# Mutating a minibinder against a Pasteurellaceae flavodoxin

The target is a flavodoxin from the Pasteurellaceae, a member of a family of small electron-carrying proteins. The site is a cluster of loops and the helices and strands beside them, and the binder is a helical miniprotein of 70 residues.

Target sequence: MKPEVCIITGSTLGGAEYLAEHIEDLLKQQGFKPHLYHGPELEEVIEYQYWLVVTSTHSAGEIPDNLRPLFDLLEEDQMDLSNLHFSVIGLGNSDYDTFCYAANRVEDILQQKSAVQICPILKIDMKNTFDPEQEAEKWLPKFMQNL

Starting binder: DKHEMYRLIFARNGRYIATLTEERREIAIGLIFSGEYEPAERDPDSAEGRIYQELLNIVREVREELRRRR

Folding the sequences together gives this model.
């Protein structure tokens, strides 16, 4: 029986959400049970054992506004997430010093709370591609192997 | 309901992008996915600045439309 996968996504202009819906479709085609949340509250997602976080970076390296409350709460609270498994996909542009800093920050916060990272972070660089879906498709088998 | 909001955003983004030249489509796609907006914000009269404002307007209009419908 394949596990449920909680997809958590946020961006300013909808790019991360677009990519996350594509990933949701691919996971369904492979027989997984994805559940996609656009900028959720913690209570919506805390009971899942598997998270995939898909985020862009807002200017100056910040987590997008629709994800910031969740990750501010996780960072500030004394939580133990050692039963949580996760991976992160970051969208960014390597012309900026802050390339994928939001994704790095999500990774750091979850690791500080003892969550178990099951795949290396995927950083999609929009300077080098206009097909972020293809980049995610190439990465996704590795993520699925660790579910 | 957030799923409907993003489906509307995606559809309107697609229609807007279809009106652009190839050069400007690349700018729009880069803005949508990367999240790096500071140059566009500093120069709203540039091609990138105008495209960024149109993309922001799409998000704002969809959110307002759904708020009114409840």
């Amino acid at each position: 029986m394949k596990p449920e996968v909680c997809i958590i996504t946020g961006s300013t202009l909808g790019g991360a959400e677009y990519l996350a819906e594509h990933i949701e479709d691919l996971l369904k085609q492979q027989g997984f049970k994805p559940h996609l949340y656009h900028g959720p509250e913690l209570e919506e997602v805390i009971e899942y054992q598997y998270w995939l976080v898909v985020t862009s970076t807002h200017s100056a390296g910040e987590i997008p506004d629709n994800l910031r409350p969740l990750f501010d709460l996780l960072e500030e609270d004394q939580m133990d997430l050692s039963n949580l498994h996760f991976s992160v996909i970051g969208l960014g542009n390597s012309d900026y010093d802050t390339f994928c800093y939001a994704a790095n920050r999500v990774e750091d916060i979850l690791q500080q709370k003892s969550a178990v990272q099951i795949c290396p972070i995927l950083k999609i660089d929009m300077k080098n591609t206009f097909d972020p879906e293809q980049e995610a498709e190439k990465w996704l088998p590795k993520f699925m192997q660790n579910l | 309901d957030k799923h409907e909001m993003y489906r509307l955003i995606f559809a309107r983004n697609g229609r807007y992008i279809a009106t652009l030249t190839e050069e400007r489509r690349e700018i729009a796609i880069g803005l949508i996915f990367s999240g790096e907006y500071e140059p566009a914000e500093r120069d709203p009269d540039s091609a990138e600045g105008r495209i960024y404002q149109e993309l922001l307007n799409i998000v704002r209009e969809v959110r307002e439309e759904l708020r009114r419908r409840r």

Every structure and binding effect here is a computer prediction, with nothing measured. Each mutant is compared with the parent, the best design so far, and its mutations are carried forward only if it ranks better.

## F33N and L55K

Binder F33, in helix 2, packs against target G15, Y18, L91, M126 and P132, while L55, in helix 4, touches target L13. The double mutant ranks far worse and finds no convincing pose. Polar side chains probably suit these greasy surfaces poorly, though either mutation could be responsible.

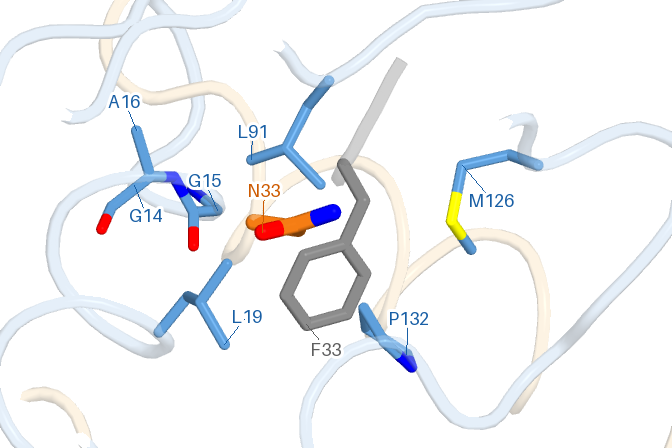
F33N laid onto the parent's pose near target G15, L91, M126 and P132, with the old side chain gray, the new one orange and target residues blue. Each close-up shows one of several predicted models, with close polar atoms joined by dashes; the text goes by what most predictions agree on, which may be fewer bonds.

## F10D and Y37N

In helix 1, binder F10 lies against target E17, Y18 and E21, and the loop residue Y37 covers target T12 and L13. Replacing both is predicted to diminish binding sharply, leaving no reliable pose. Two rings are gone, and the new aspartate may also be repelled by the target's glutamates.

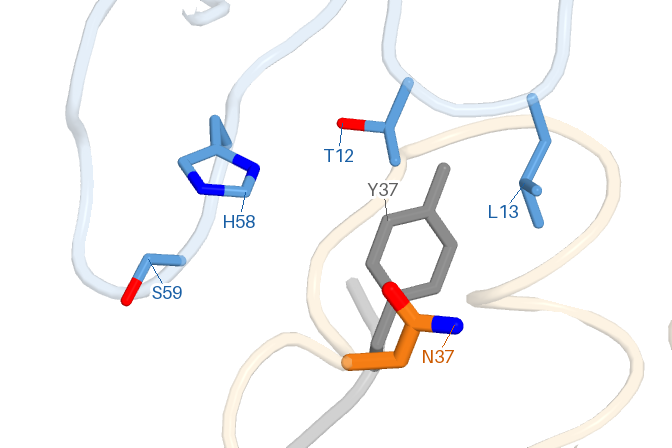
Y37N beside target T12, L13, H58 and S59.

## Y52F

Binder Y52, in helix 4, rests on target L13. Removing just its hydroxyl gives a mutant predicted to bind far worse. The phenylalanine still touches L13, but the binder docks differently. The contacts don't explain why, since the hydroxyl had no evident hydrogen bond to the target.

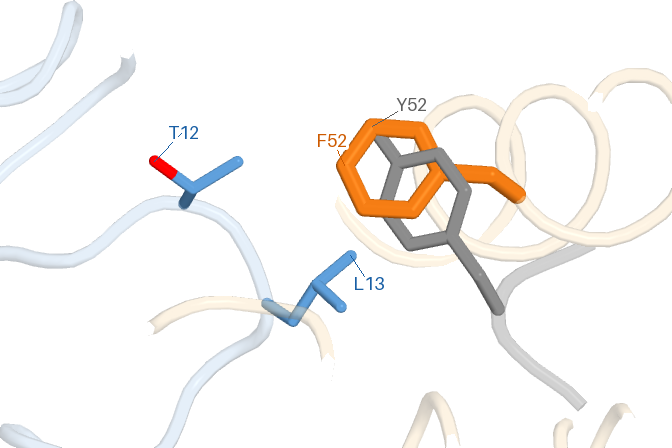
Y52F next to target T12 and L13.

## N13E

Binder N13, in helix 1, only grazes target L13. The mutant ranks about level with the parent. Glutamate makes equally little contact, so this position probably sits too far out for the charge to matter.

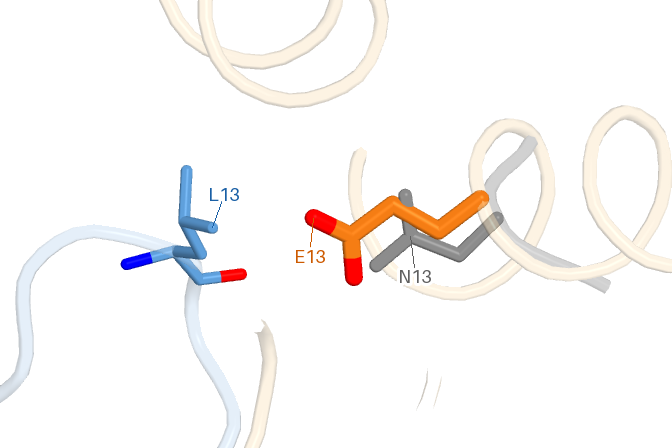
N13E near target L13.

## Y37L

This time binder Y37, on target T12 and L13, changes alone. Predicted binding is essentially unchanged. Leucine keeps T12, gives up L13 and hydrogen-bonds through its backbone to target S59. A ring seems dispensable here, which casts some suspicion on F10D in the earlier pair, although asparagine is more polar than leucine.

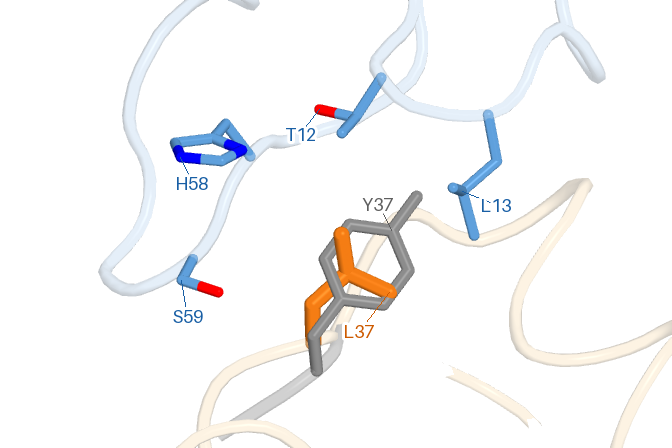
Y37L among target T12, L13, H58 and S59.

## P39E

Binder P39, in helix 3, packs against target Y96. The mutant is predicted to bind better and becomes the parent. Glutamate keeps the packing and adds a backbone hydrogen bond to Y96, while binder S34 and E36 both engage target T57. Proline has no backbone NH and restricts the chain, so replacing it plausibly lets this stretch settle against the target's loops.

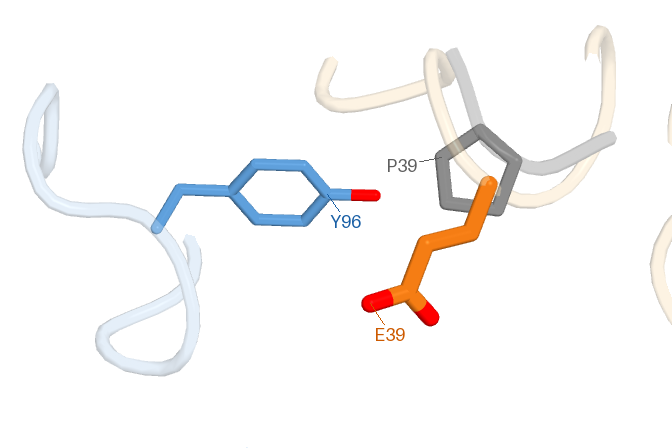
P39E against target Y96.

## F10I and F33W

Binder F10 spans target E17, Y18 and E21, and F33 occupies the patch around target L91 and M126. Changed together, they rank far worse. Isoleucine reaches only Y18. Tryptophan keeps the old contacts and adds target L19, but the backbone bonds from binder S34 and E39 disappear. The larger ring may displace the binder, or the lost coverage at position 10 may be the cost.

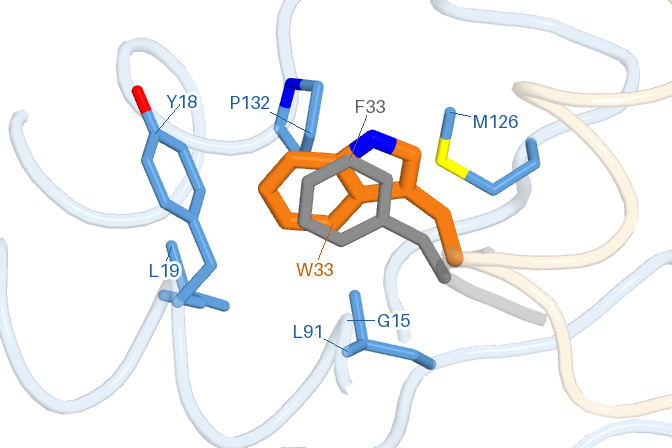
F33W among target G15, Y18, L19, L91, M126 and P132.

## G14A and S46P

Neither binder G14, in helix 1, nor S46, in a loop, has a lasting contact with the target. The mutant ranks about the same. The new residues also stay clear of the interface, which probably explains the tolerance, despite some reshuffled contacts along binder residues 34 to 38.

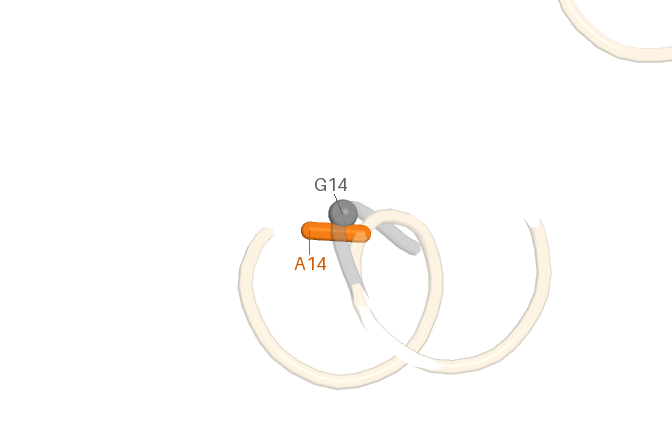
G14A, with no target residue close enough to draw.

## K2Y and G35H

Binder K2 packs on target H38 and hydrogen-bonds to the backbone of target H38 and G39. Binder G35, in a loop, skims target S56 through S59. The pair is predicted to diminish binding greatly. Tyrosine keeps the packing but loses the bonds, and other helix 1 contacts fall away. Histidine bonds to target Y96, yet may be too bulky for a spot that held glycine.

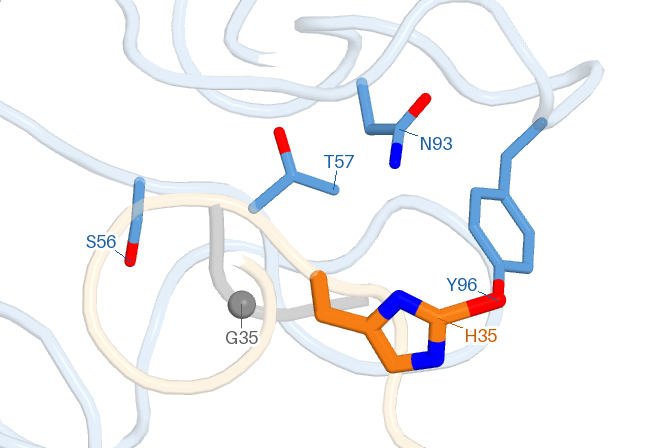
G35H near target S56, T57, N93 and Y96.

## G35A and L55E

Binder G35 lies lightly against the target's S56 to S59 stretch, and L55 sits on target L13. This mutant is predicted to bind much worse. Alanine presses on target S56 and T57, glutamate still touches L13, and helix 1 again loses contacts. Even a methyl group may crowd position 35, but a charge against leucine is an equally plausible cause.

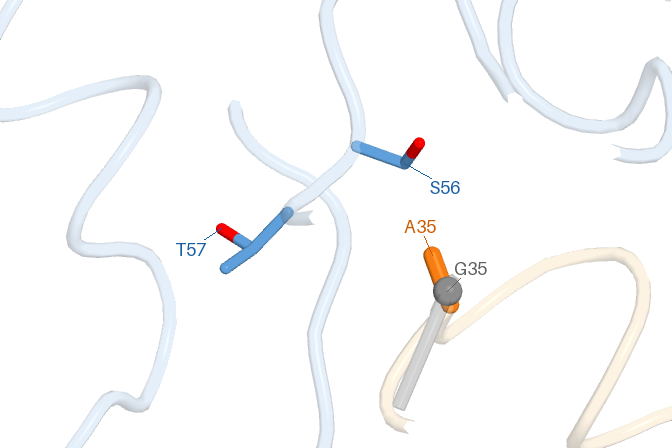
G35A beside target S56 and T57.

## F33L and E39A

Binder F33 fills the hydrophobic patch, while E39 packs on and bonds to target Y96. Shrinking both ranks far worse. Leucine no longer reaches target Y18 or L91, and alanine keeps the backbone bond to Y96 but loses the packing. Lost surface at either position could account for the drop.

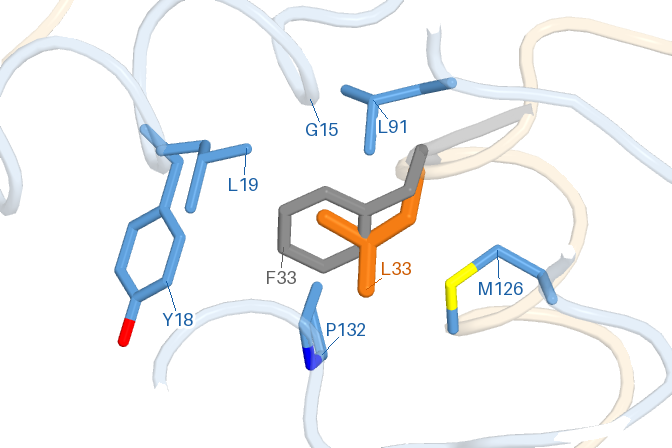
F33L facing target G15, Y18, L91, M126 and P132.

## F33H

Here binder F33, on target G15, Y18, L91, M126 and P132, is the only residue changed. Predicted binding falls steeply. Like leucine, histidine misses Y18 and L91. The patch appears to favor a nonpolar ring of phenylalanine's size, which also fits the asparagine, leucine and tryptophan mutants.

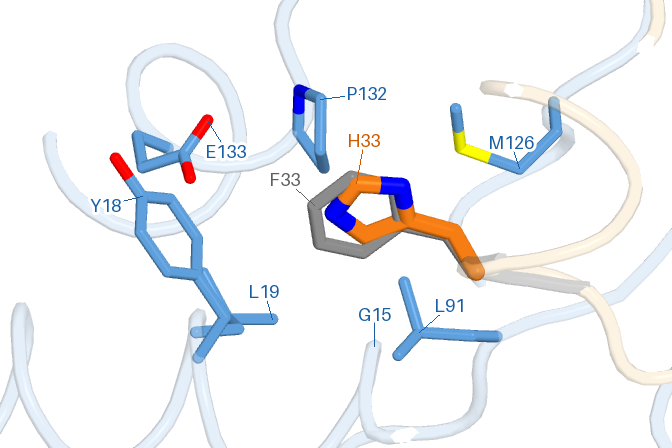
F33H facing target G15, Y18, L91, M126 and P132.

## S34L

Binder S34, at the end of helix 2, packs on target G92, N93 and M126 and shares a backbone hydrogen bond with target T57. The mutant ranks far worse. Leucine trades M126 for target Y96, and both the T57 bond and binder E39's bond to Y96 are lost. The extra bulk likely holds the two backbones apart.

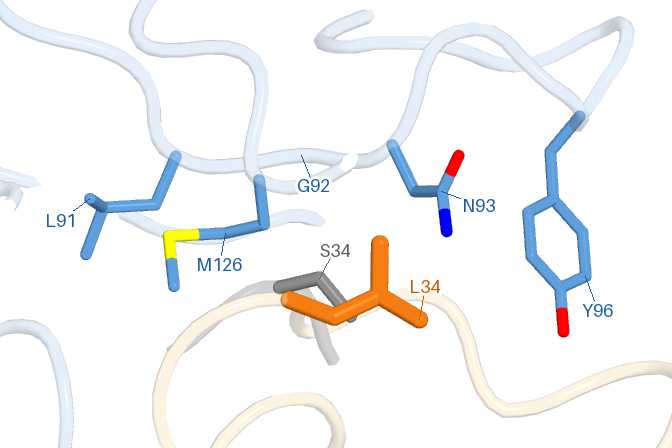
S34L near target G92, N93, Y96 and M126.

## L56R

Binder L56, in helix 4, touches target L13. Arginine leaves predicted binding about where it was. It packs on target T12 and L13, perhaps using its long hydrocarbon stem while the charged tip stays in water.

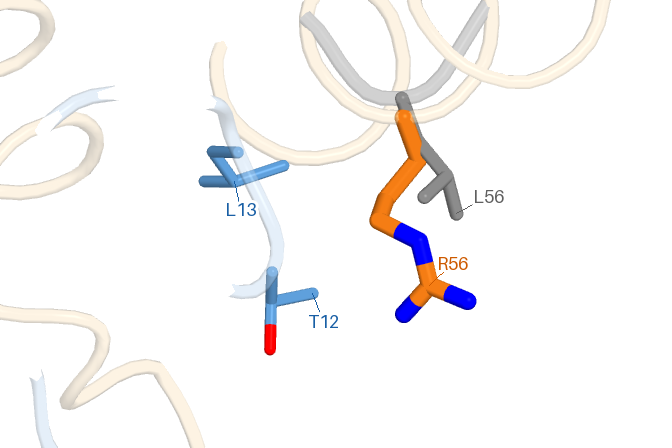
L56R beside target T12 and L13.

## K2R and R7Q

Binder K2 bonds to the backbone of target H38 and G39. Binder R7 paired with target E21 in the starting design but has no stable contact in this parent. The mutant ranks much the same. Arginine reproduces the lysine's contacts, as might be expected of another long, positive donor, and glutamine hydrogen-bonds to E21 without evident benefit.

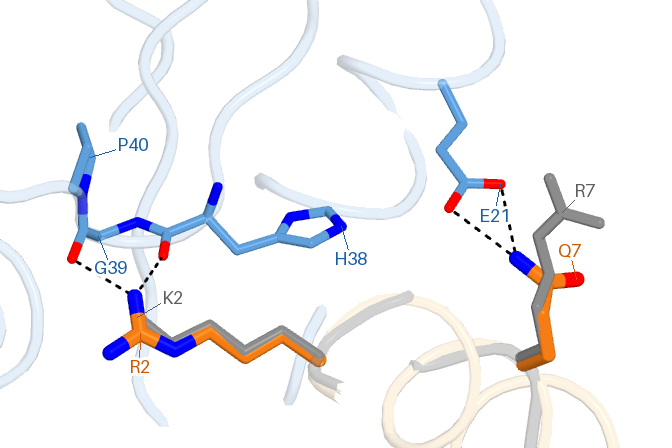
K2R and R7Q near target E21, H38 and G39.

## F10L and E38W

Binder F10 covers target E17, Y18 and E21. Binder E38, in helix 3, packs on target S59 and Y96 and bonds to the backbone of target A60. The mutant is predicted to bind far worse. Leucine, like isoleucine, reaches only Y18, and tryptophan packs on A60 and Y96 without the hydrogen bond. Either loss may matter, and new bonds from binder E36 do not make up for them.

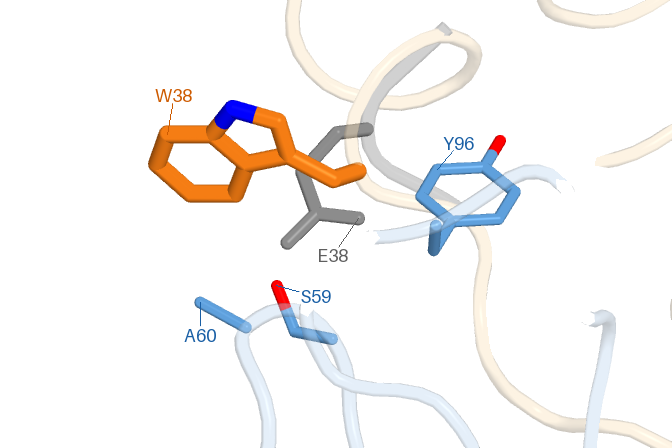
E38W beside target S59, A60 and Y96.

## G30M and L56F

Binder G30, in helix 2, just brushes target M126, and L56 lies on target L13. Enlarging both makes little difference to the ranking. Methionine reaches target N93, M126 and K127 and phenylalanine stays on L13, but binder F33 loses target L91. The gain and loss may offset each other.

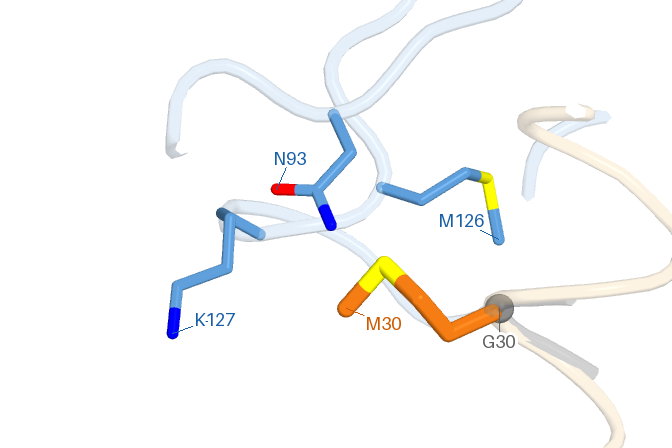
G30M near target N93, M126 and K127.

## E26Q and S34G

Binder E26, in helix 2, has no persistent contact in this parent, while S34 bonds to target T57 and packs on target G92, N93 and M126. The pair is predicted to boost binding and becomes the parent, keeping P39E.

Glutamine packs on target F130. Glycine makes only glancing contact, and binder E36 takes over the backbone bond to T57 while adding bonds to target Y96 and T98. Extra room at 34 may let the loop seat better, consistent with S34L, and a neutral side chain may suit F130. Neither mutation is tested alone, so the credit cannot be divided.

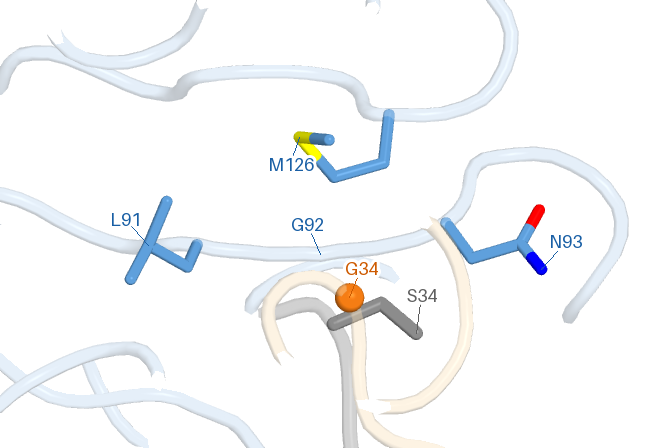
S34G near target L91, G92, N93 and M126.

## L56G

Binder L56 still packs on target L13. Removing its side chain leaves the ranking about unchanged. Glycine hardly reaches L13, so, given the arginine and phenylalanine mutants too, this contact seems to contribute little.

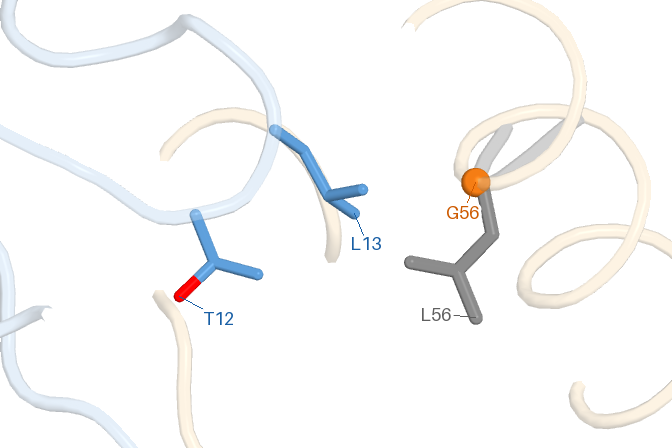
L56G near target T12 and L13.

## What this flavodoxin wants from a binder

The best design carries E26Q, S34G and P39E. It ranks better than the start, and its interface is predicted with confidence.

Final binder: DKHEMYRLIFARNGRYIATLTEERRQIAIGLIFGGEYEEAERDPDSAEGRIYQELLNIVREVREELRRRR

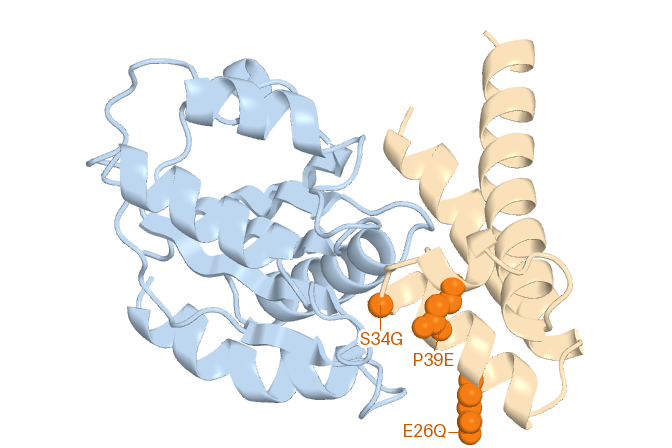
The final complex, with the target pale blue, the binder pale orange and the side chains that differ from the start as orange spheres.

The predictions favor phenylalanine at binder position 33, filling the patch formed by target G15, Y18, L91, M126 and P132. They also favor keeping binder Y52 on target L13. Binder F10, across target E17, Y18 and E21, looks worth preserving, as do G35 and L55, though these three were only changed alongside other residues.

Along the target's T57 and Y96 loops, the models favor a close approach with backbone hydrogen bonds. That means a tiny residue at binder position 34, E36 left in place, and glutamate over proline at 39. Lysine or arginine at position 2 bonds to the backbone of target H38 and G39, and glutamine at 26 lies against target F130.

Binder positions 13, 14, 46 and 56 appear forgiving, and 37 accepts leucine. The main changes to avoid, by these predictions, are bulk at 34, a smaller or more polar side chain at 33, and loss of the hydroxyl at 52.